# Reshaping a nanobody against a Kushneria DUF6314 protein

The target is a DUF6314 domain-containing protein from Kushneria.

Target sequence: MRTIASMEFHSRPGPGSHSGWAGRGQGKVDVESTQTPSGEIILRFHEQGRFTADETAGRAIPFNNVYRWTFLEDRLSLHHERRGIEEAVWLFDLIHDEHSSGLISAHPHPCGKDSYHACLKHDEYGLEMEWTIIGPVKNEHLHYRYYTHRN

Starting nanobody, numbered sequentially along the chain: QVQLVESGGGLAQAGGSLRLSCAASGRTIDDYLMAWFRQPPGKEREFVAAGRWSGDRTYYADSVKGRFTISRDNAKNTVYLQMNSLKPEDTAVYYCAARSGIPPIDPEEYDYWGQGTQVTVSS

Computed backbone of the complex, before any changes:
């Protein structure tokens, strides 16, 4: 994960999604490494790039995001941190998946009225992550790929 | 770095109409999801309407469907809420809000909020 340098994703929102856009994004990832006071490794993925919606092909929209990964003894804790450390939001913990060599979200984390799920796999190109987010105005399905090279 | 200023609130009678405006500055709203929320007296802020940056995709709370219409004028960098067939329960402070439609994974609310404009609907 320290050597990740780029990312792409495909968004396929379902019915009822207000903020989800069908399309593809790509960008760079700048990985910042720190530690907790008790010595757990923290990686911050600073993601920046452009998104092209399927229905408006050709017009790209800038995006940025920050994900904080905390390496714990038996799990990987994920926070959304785009609005800074003090406004970070815990999304879920990833634990070993009984049915694969990957990680899966331990249990749905309610964030307000929304439920967040994901799985994470290592492959020959880097990392692959699938997201499912369900809520009153969300029905988001995203496939992320993280690479060790810049695109 | 986006600033939002609402206007057009005031007093209306039941069955009447009002048009709210949200003027944006700092950046164009072309790339933003724009939305209206409202906070009724003594209640939590609730979703009213949203519109995508690229056109005709609009979303409404069930309580306002068929009565309210969100629209935008990208040349004026402004979003509107046309409120028809007003009811006393539409009384609230109305807020304009904006976010990038990207990233799709964002557990928090909108990034930018206006100061609000009071709408009061009398019987």
């Amino acid at each position: 994960m320290r050597t990740i340098a780029s990312m792409e994703f495909h968004s396929r929102p379902g019915p009822g999604s207000h903020s989800g856009w069908a399309g593809r994004g790509q960008g760079k990832v700048d990985v910042e490494s720190t530690q907790t006071p008790s010595g757990e490794i923290i990686l911050r993925f600073h993601e920046q790039g452009r998104f092209t919606a399927d229905e408006t092909a050709g017009r790209a929209i800038p995006f940025n995001n920050v994900y904080r990964w905390t390496f714990l003894e038996d799990r990987l804790s994920l926070h959304h941190e785009r609005r800074g450390i003090e406004e970070a939001v815990w999304l879920f913990d990833l634990i070993h998946d009984e049915h694969s060599s990957g990680l899966i979200s331990a249990h749905p984390h309610p964030c307000g009225k929304d439920s967040y799920h994901a799985c994470l796999k290592h492959d020959e190109y880097g990392l692959e992550m699938e997201w499912t987010i369900i809520g009153p105005v969300k029905n988001e399905h995203l496939h992320y790929r993280y690479y060790t090279h810049r695109n | 770095q986006v600033q939002l200023v609402e206007s057009g609130g005031g007093l209306a009678q039941a069955g009447g109409s009002l048009r709210l405006s949200c003027a944006a500055s700092g950046r164009t709203i072309d790339d933003y999801l724009m939305a209206w929320f409202r906070q009724p007296p003594g209640k939590e802020r609730e979703f009213v309407a949203a519109g995508r940056w690229s056109g005709d995709r609009t979303y409404y709370a069930d309580s306002v469907k068929g009565r309210f219409t969100i629209s935008r004028d990208n040349a004026k960098n402004t979003v509107y809420l046309q409120m028809n067939s007003l009811k006393p329960e539409d009384t609230a402070v109305y807020y304009c809000a904006a976010r990038s439609g990207i990233p799709p994974i964002d557990p928090e609310e909108y990034d930018y909020w206006g100061q609000g404009t009071q709408v009061t609907v009398s019987s």

Every structure and effect described here comes from computational prediction, not measurement.

## CDR3 and its neighbouring loops

The first round changes the binder's tryptophan 53 to arginine and aspartate 106 to glycine. The predicted interface is better than the starting one. Position 106 gives up salt bridges to target Arg82 and Arg83, but its backbone now hydrogen-bonds to target Tyr116 as well as Lys138. Glycine's flexibility may help the loop settle, offsetting Arg53's lost packing and its unfavorable closeness to target Arg59. Both replacements enter the working design.

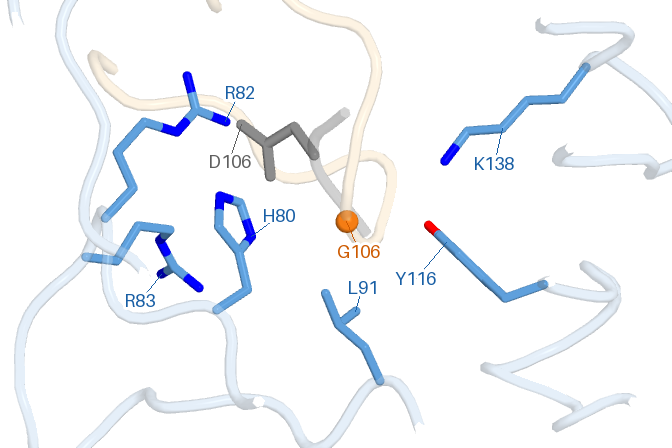
Aspartate 106 to glycine near target Arg82, Arg83, Tyr116 and Lys138, with the old side chain gray, the new residue orange and target residues blue. The close-ups each come from a single predicted structure, whose polar contacts are dashed; the discussion ignores those that don't recur across predictions.

Next come isoleucine 105 to valine and proline 107 to tryptophan. From what the model says, the pair likely diminishes binding. The shorter Val105 still touches target Tyr67 and Trp131 and adds His80 and Tyr116, but loses Ile133, Leu142 and Tyr144, suggesting that it underfills this hydrophobic pocket. Position 107 moves from target Val89 to Gly112. Neither replacement stays.

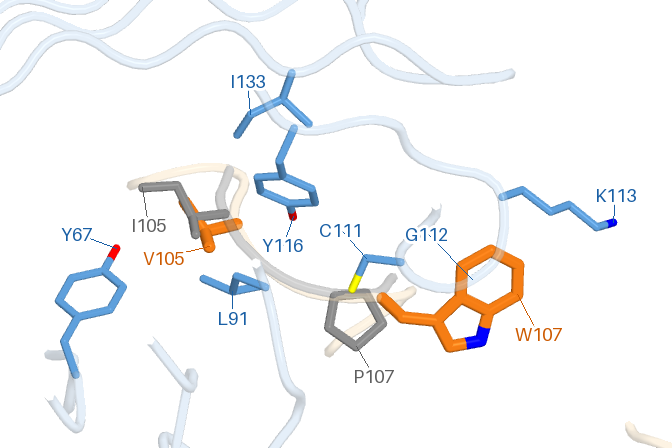
Isoleucine 105 to valine and proline 107 to tryptophan, with target Tyr67, Gly112, Tyr116 and Ile133.

Round three changes threonine 28 to aspartate and arginine 99 to tyrosine. Predicted affinity stands above that of the working design. Where threonine only grazed target Arg59, Asp28 forms a salt bridge. Tyr99 removes a positive charge near target Arg82 and rests against Ser19. Both changes plausibly suit this arginine-rich surface, and both are carried forward.

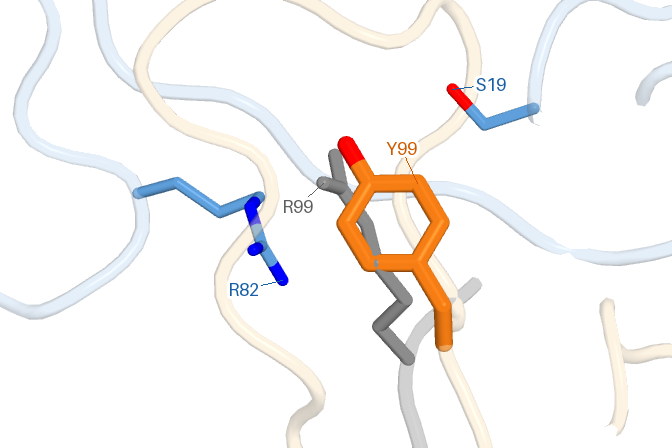
Arginine 99 to tyrosine beside target Ser19 and Arg82.

The following round changes aspartate 28 to tyrosine, aspartate 31 to valine, isoleucine 102 to valine and proline 107 to leucine. The model says this greatly weakens the interface. The binder shifts, and both aspartates' salt bridges to target Arg59 vanish, although binder Asp30 gains one. Val102 keeps target Phe63 but loses Trp21, Phe51 and a backbone bond to Asn65, while Leu107 trades Val89 for Cys111. No single loss can be blamed, and the set is dropped.

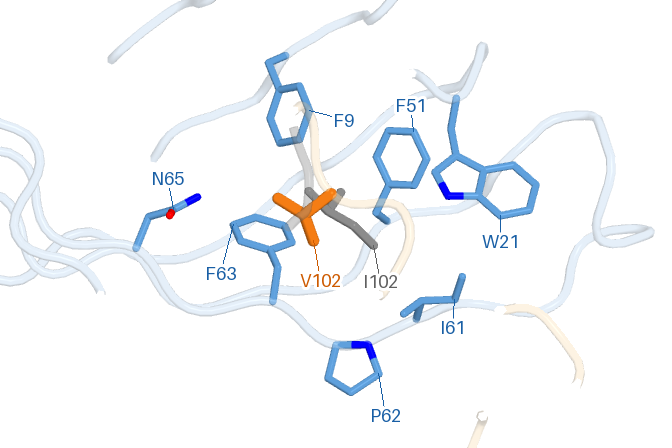
Isoleucine 102 to valine among target Trp21, Phe51, Phe63 and Asn65.

## The edges and centre of the interface

Round five changes tyrosine 59 to serine and aspartate 111 to serine. The predicted interface is far worse than the working design's. Ser59 still touches target His18, but lacks the tyrosine's packing and backbone hydrogen bond at Ser17. Ser111 has no charge to pair with target Arg82 and Arg83. Either loss could matter, so the original residues remain.

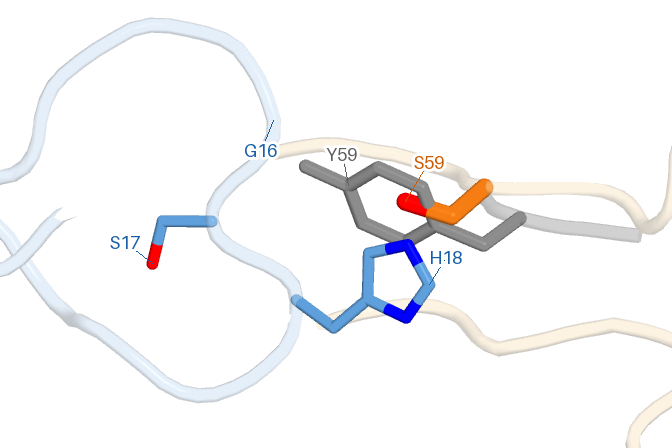
Tyrosine 59 to serine beside target Gly16, Ser17 and His18.

Aspartate 28 to glycine is then paired with proline 103 to histidine. By the model's account, binding likely falls sharply. Gly28 loses the salt bridge to target Arg59. His103 still meets target Phe9 and Leu142 and hydrogen-bonds to Tyr144, but neighbouring binder Ile102 loses its backbone bond to target Asn65. Proline's rigid ring may be holding this stretch in shape. Both are discarded.

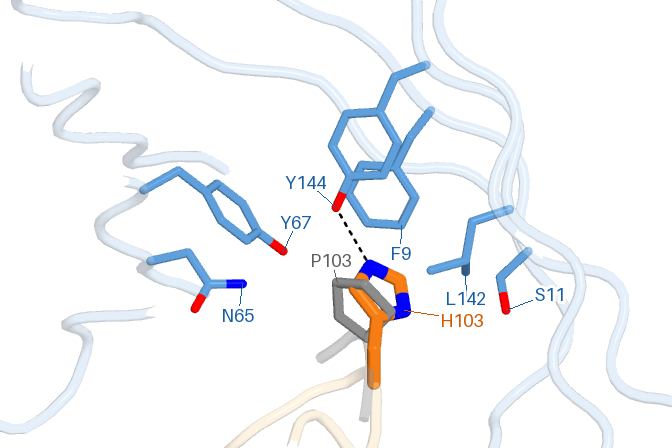
Proline 103 to histidine near target Phe9, Asn65, Leu142 and Tyr144.

Round seven changes glycine 55 to leucine and isoleucine 105 to leucine. Computed affinity stands far below that of the working design. Position 55 has no lasting contact either way. Leu105 retains target Tyr67 and Trp131 but loses His80, Leu91 and Leu142. Leucine is isoleucine's size but branches differently, so the pocket may be selecting for shape, though losing glycine could also strain CDR2. The pair is set aside.

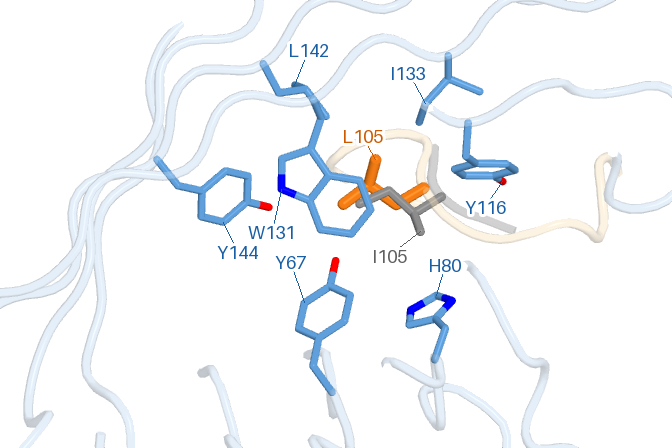
Isoleucine 105 to leucine among target Tyr67, His80, Trp131 and Leu142.

Next are arginine 52 to phenylalanine and glycine 106 to tyrosine. The model predicts a much weaker interface. Phe52 lies along target Ser19, Gly20 and Trp21 but cannot make arginine's hydrogen bond to the Ser19 backbone. Tyr106 reaches target Val89 and Cys111 at the cost of backbone bonds to Tyr116 and Lys138. The added packing apparently fails to compensate, and neither is kept.

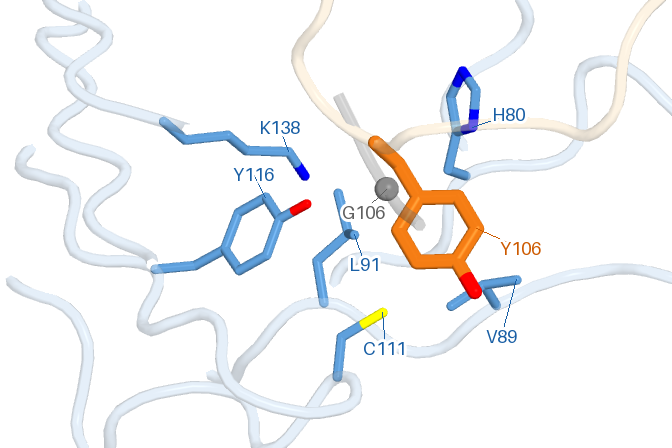
Glycine 106 to tyrosine near target Val89, Cys111, Tyr116 and Lys138.

## Around the target's His18 loop

Round nine changes arginine 52 to tryptophan and tyrosine 99 to threonine. The predicted interface is far poorer than the working design's. The variant finds no reliable placement, so its contacts cannot explain the result. The replaced residues both touched target Ser19, Arg52 through a hydrogen bond and Tyr99 through packing, and both are retained.

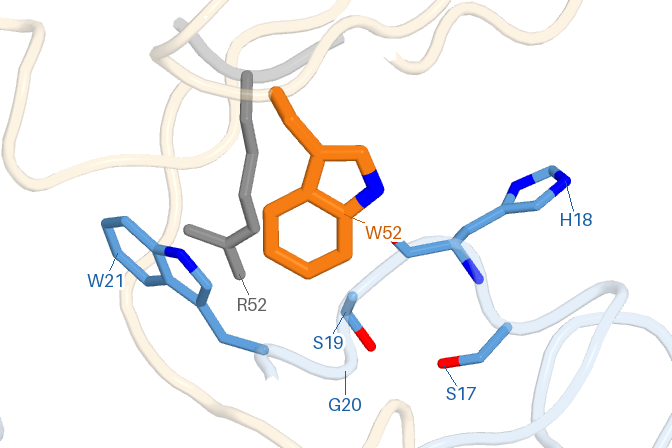
Arginine 52 to tryptophan, laid onto the earlier design's pose, beside target Ser19, Gly20 and Trp21.

Serine 54 to leucine follows, with proline 103 to leucine. According to the model, these likely diminish binding greatly. Leu54 gains a contact with target Trp21, and Leu103 touches target Phe9, Leu142 and Tyr144 just as proline did, so the local contacts offer no explanation. Elsewhere, binder Phe47 and Tyr99 lose target His18 and Ser19 respectively, hinting at a wider disturbance. The working design is unchanged.

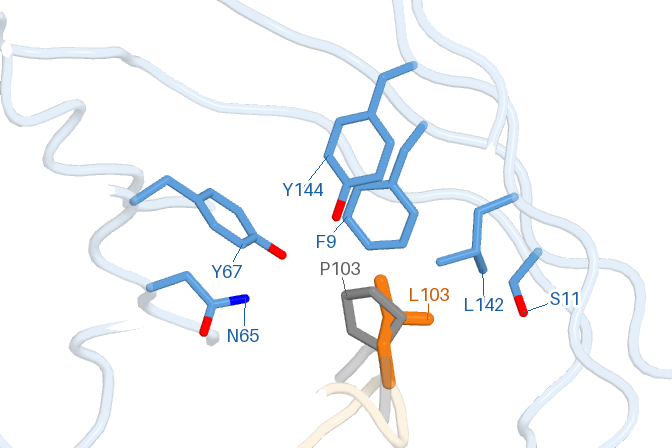
Proline 103 to leucine beside target Phe9, Leu142 and Tyr144.

Round eleven changes arginine 52 to serine and tyrosine 99 to histidine. Expected affinity stands below that of the working design. His99 preserves the packing on target Ser19, but Ser52 merely brushes His18, losing the Ser19 backbone bond and the Trp21 contact. Binder Arg53 takes over a bond to that backbone, perhaps softening the loss. Neither replacement is adopted.

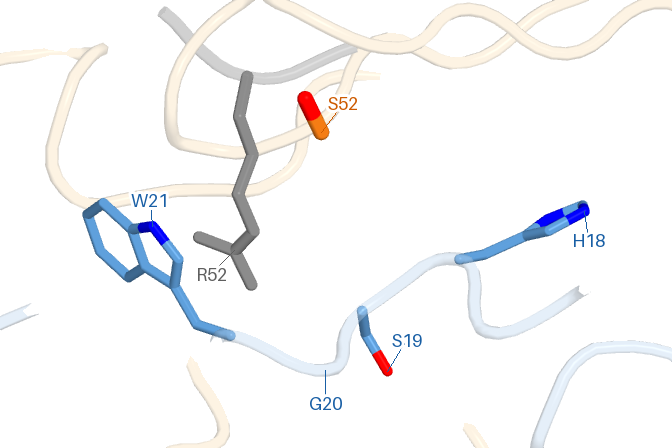
Arginine 52 to serine near target His18, Ser19 and Trp21.

The next round changes leucine 33 to alanine, aspartate 56 to glutamate, tyrosine 99 to leucine and serine 100 to arginine. The model says the interface weakens severely, and it cannot place the binder with confidence. Alanine may be too short to cover target His18 and Ser19 as Leu33 did, and Arg100 could repel target Arg82, but these remain guesses. All are dropped.

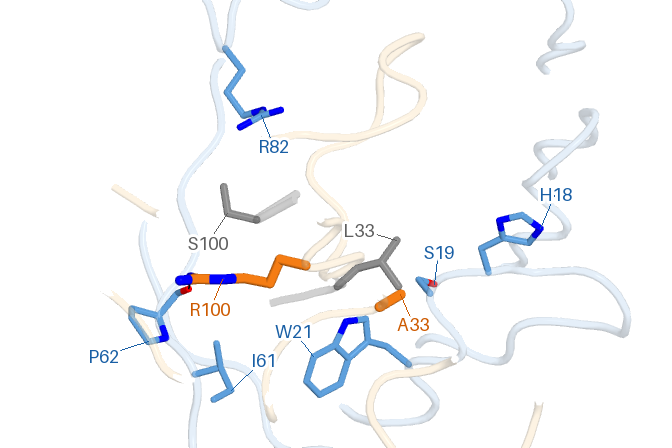
Serine 100 to arginine and leucine 33 to alanine, with target His18, Ser19 and Arg82.

Round thirteen changes aspartate 30 to glutamate and proline 104 to arginine. The predicted interface is much worse than the working design's, again with no dependable pose. Asp30 had only slight contact, whereas Pro104 sat against target Ser19, Gly20 and Glu140. A long, charged chain may fit poorly in place of that compact ring. Neither goes forward.

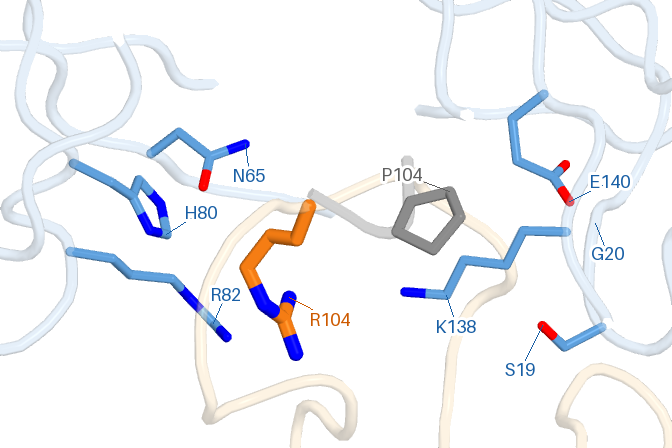
Proline 104 to arginine near target Ser19, Gly20 and Glu140.

Arginine 52 to serine returns, now with arginine 57 to tyrosine. From the model's results, binding likely drops steeply. Ser52 again only skims target His18. Tyr57 packs against and hydrogen-bonds to that histidine, where arginine had grazed target Pro15 and Gly16. However, the binder shifts, its Phe47 loses target His18, and its Tyr59 loses the bond to target Ser17. The new contact may displace existing ones, and the pair is discarded.

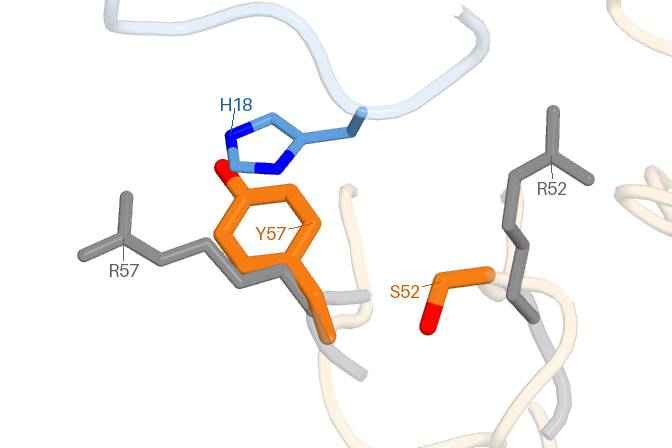
Arginine 52 to serine and arginine 57 to tyrosine beside target His18, with the old binder laid onto the new pose.

Round fifteen changes leucine 33 to threonine, tyrosine 59 to phenylalanine, proline 107 to histidine and glutamate 108 to aspartate. Predicted affinity stands above that of the working design. Where leucine only packed, Thr33 hydrogen-bonds to target Ser19 and the His18 backbone. Phe59 loses its bond to target Ser17 but covers Gly16 through His18, while binder Arg52 switches its bond from target Ser19 to Ser17.

His107 keeps target Val89, adds Arg83 and bonds to the Glu87 backbone. Asp108 exchanges a bond to target Ser19 for a salt bridge with Lys138, despite nearby Asp114. The credit cannot be divided, and all four are kept.

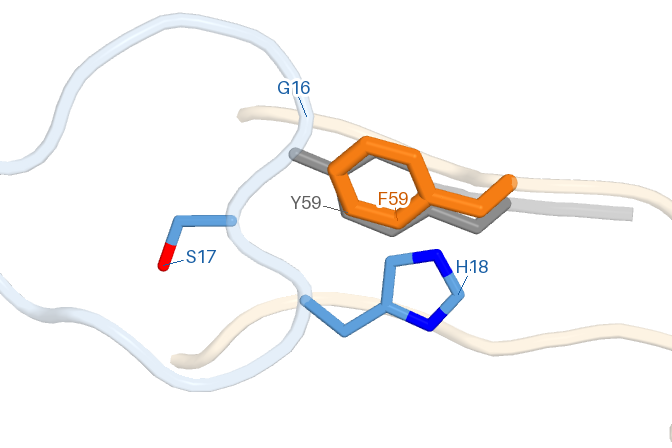
Tyrosine 59 to phenylalanine beside target Gly16, Ser17 and His18.

## The whole interface

This variant is the best overall, combining rounds one, three and fifteen. It is predicted to bind far better than the start, with moderate confidence in the modelled interface.

Final nanobody: QVQLVESGGGLAQAGGSLRLSCAASGRDIDDYTMAWFRQPPGKEREFVAAGRRSGDRTFYADSVKGRFTISRDNAKNTVYLQMNSLKPEDTAVYYCAAYSGIPPIGHDEYDYWGQGTQVTVSS

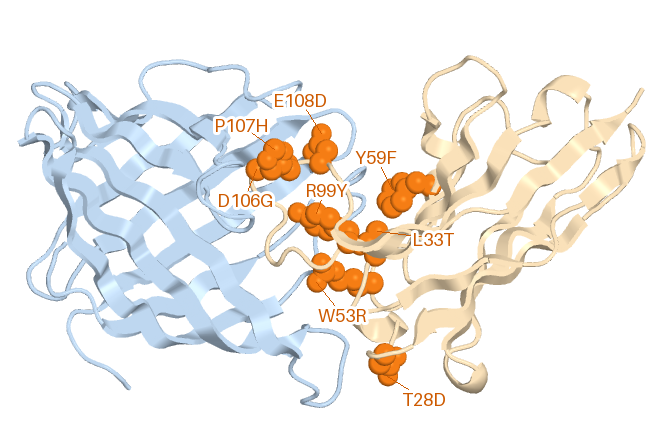
The final complex, with the target pale blue, the binder pale orange and side chains that differ from the start as orange spheres.

Since replacements always came in groups, preferences at single positions are inferences. The predictions favor a hydrophobic CDR3 tip, with Ile102 against target Phe51, Ile61 and Phe63, and Ile105 among Tyr67, His80, Leu91, Trp131 and Leu142. Binder Pro103 and Pro104 appear to shape this tip, while Gly106 offers its backbone to target Tyr116 and Lys138.

Around it, the predictions favor acidic residues facing the target's positive charges: Asp28, Asp30 and Asp31 at Arg59, Asp108 at Lys138, Glu109 at Arg83, and Asp111 at Arg82 and Arg83. The target's His18 loop seems to suit hydrogen-bond donors at binder positions 33 and 52 and aromatic rings at 47, 59 and 99. At binder position 107, a polar histidine appears more promising than leucine or tryptophan.

The predictions argue against shortening or reshaping the binder's isoleucines, replacing Pro103, Pro104 or Arg52, adding bulk at 106, and removing the negative charge at 28, 31 or 111.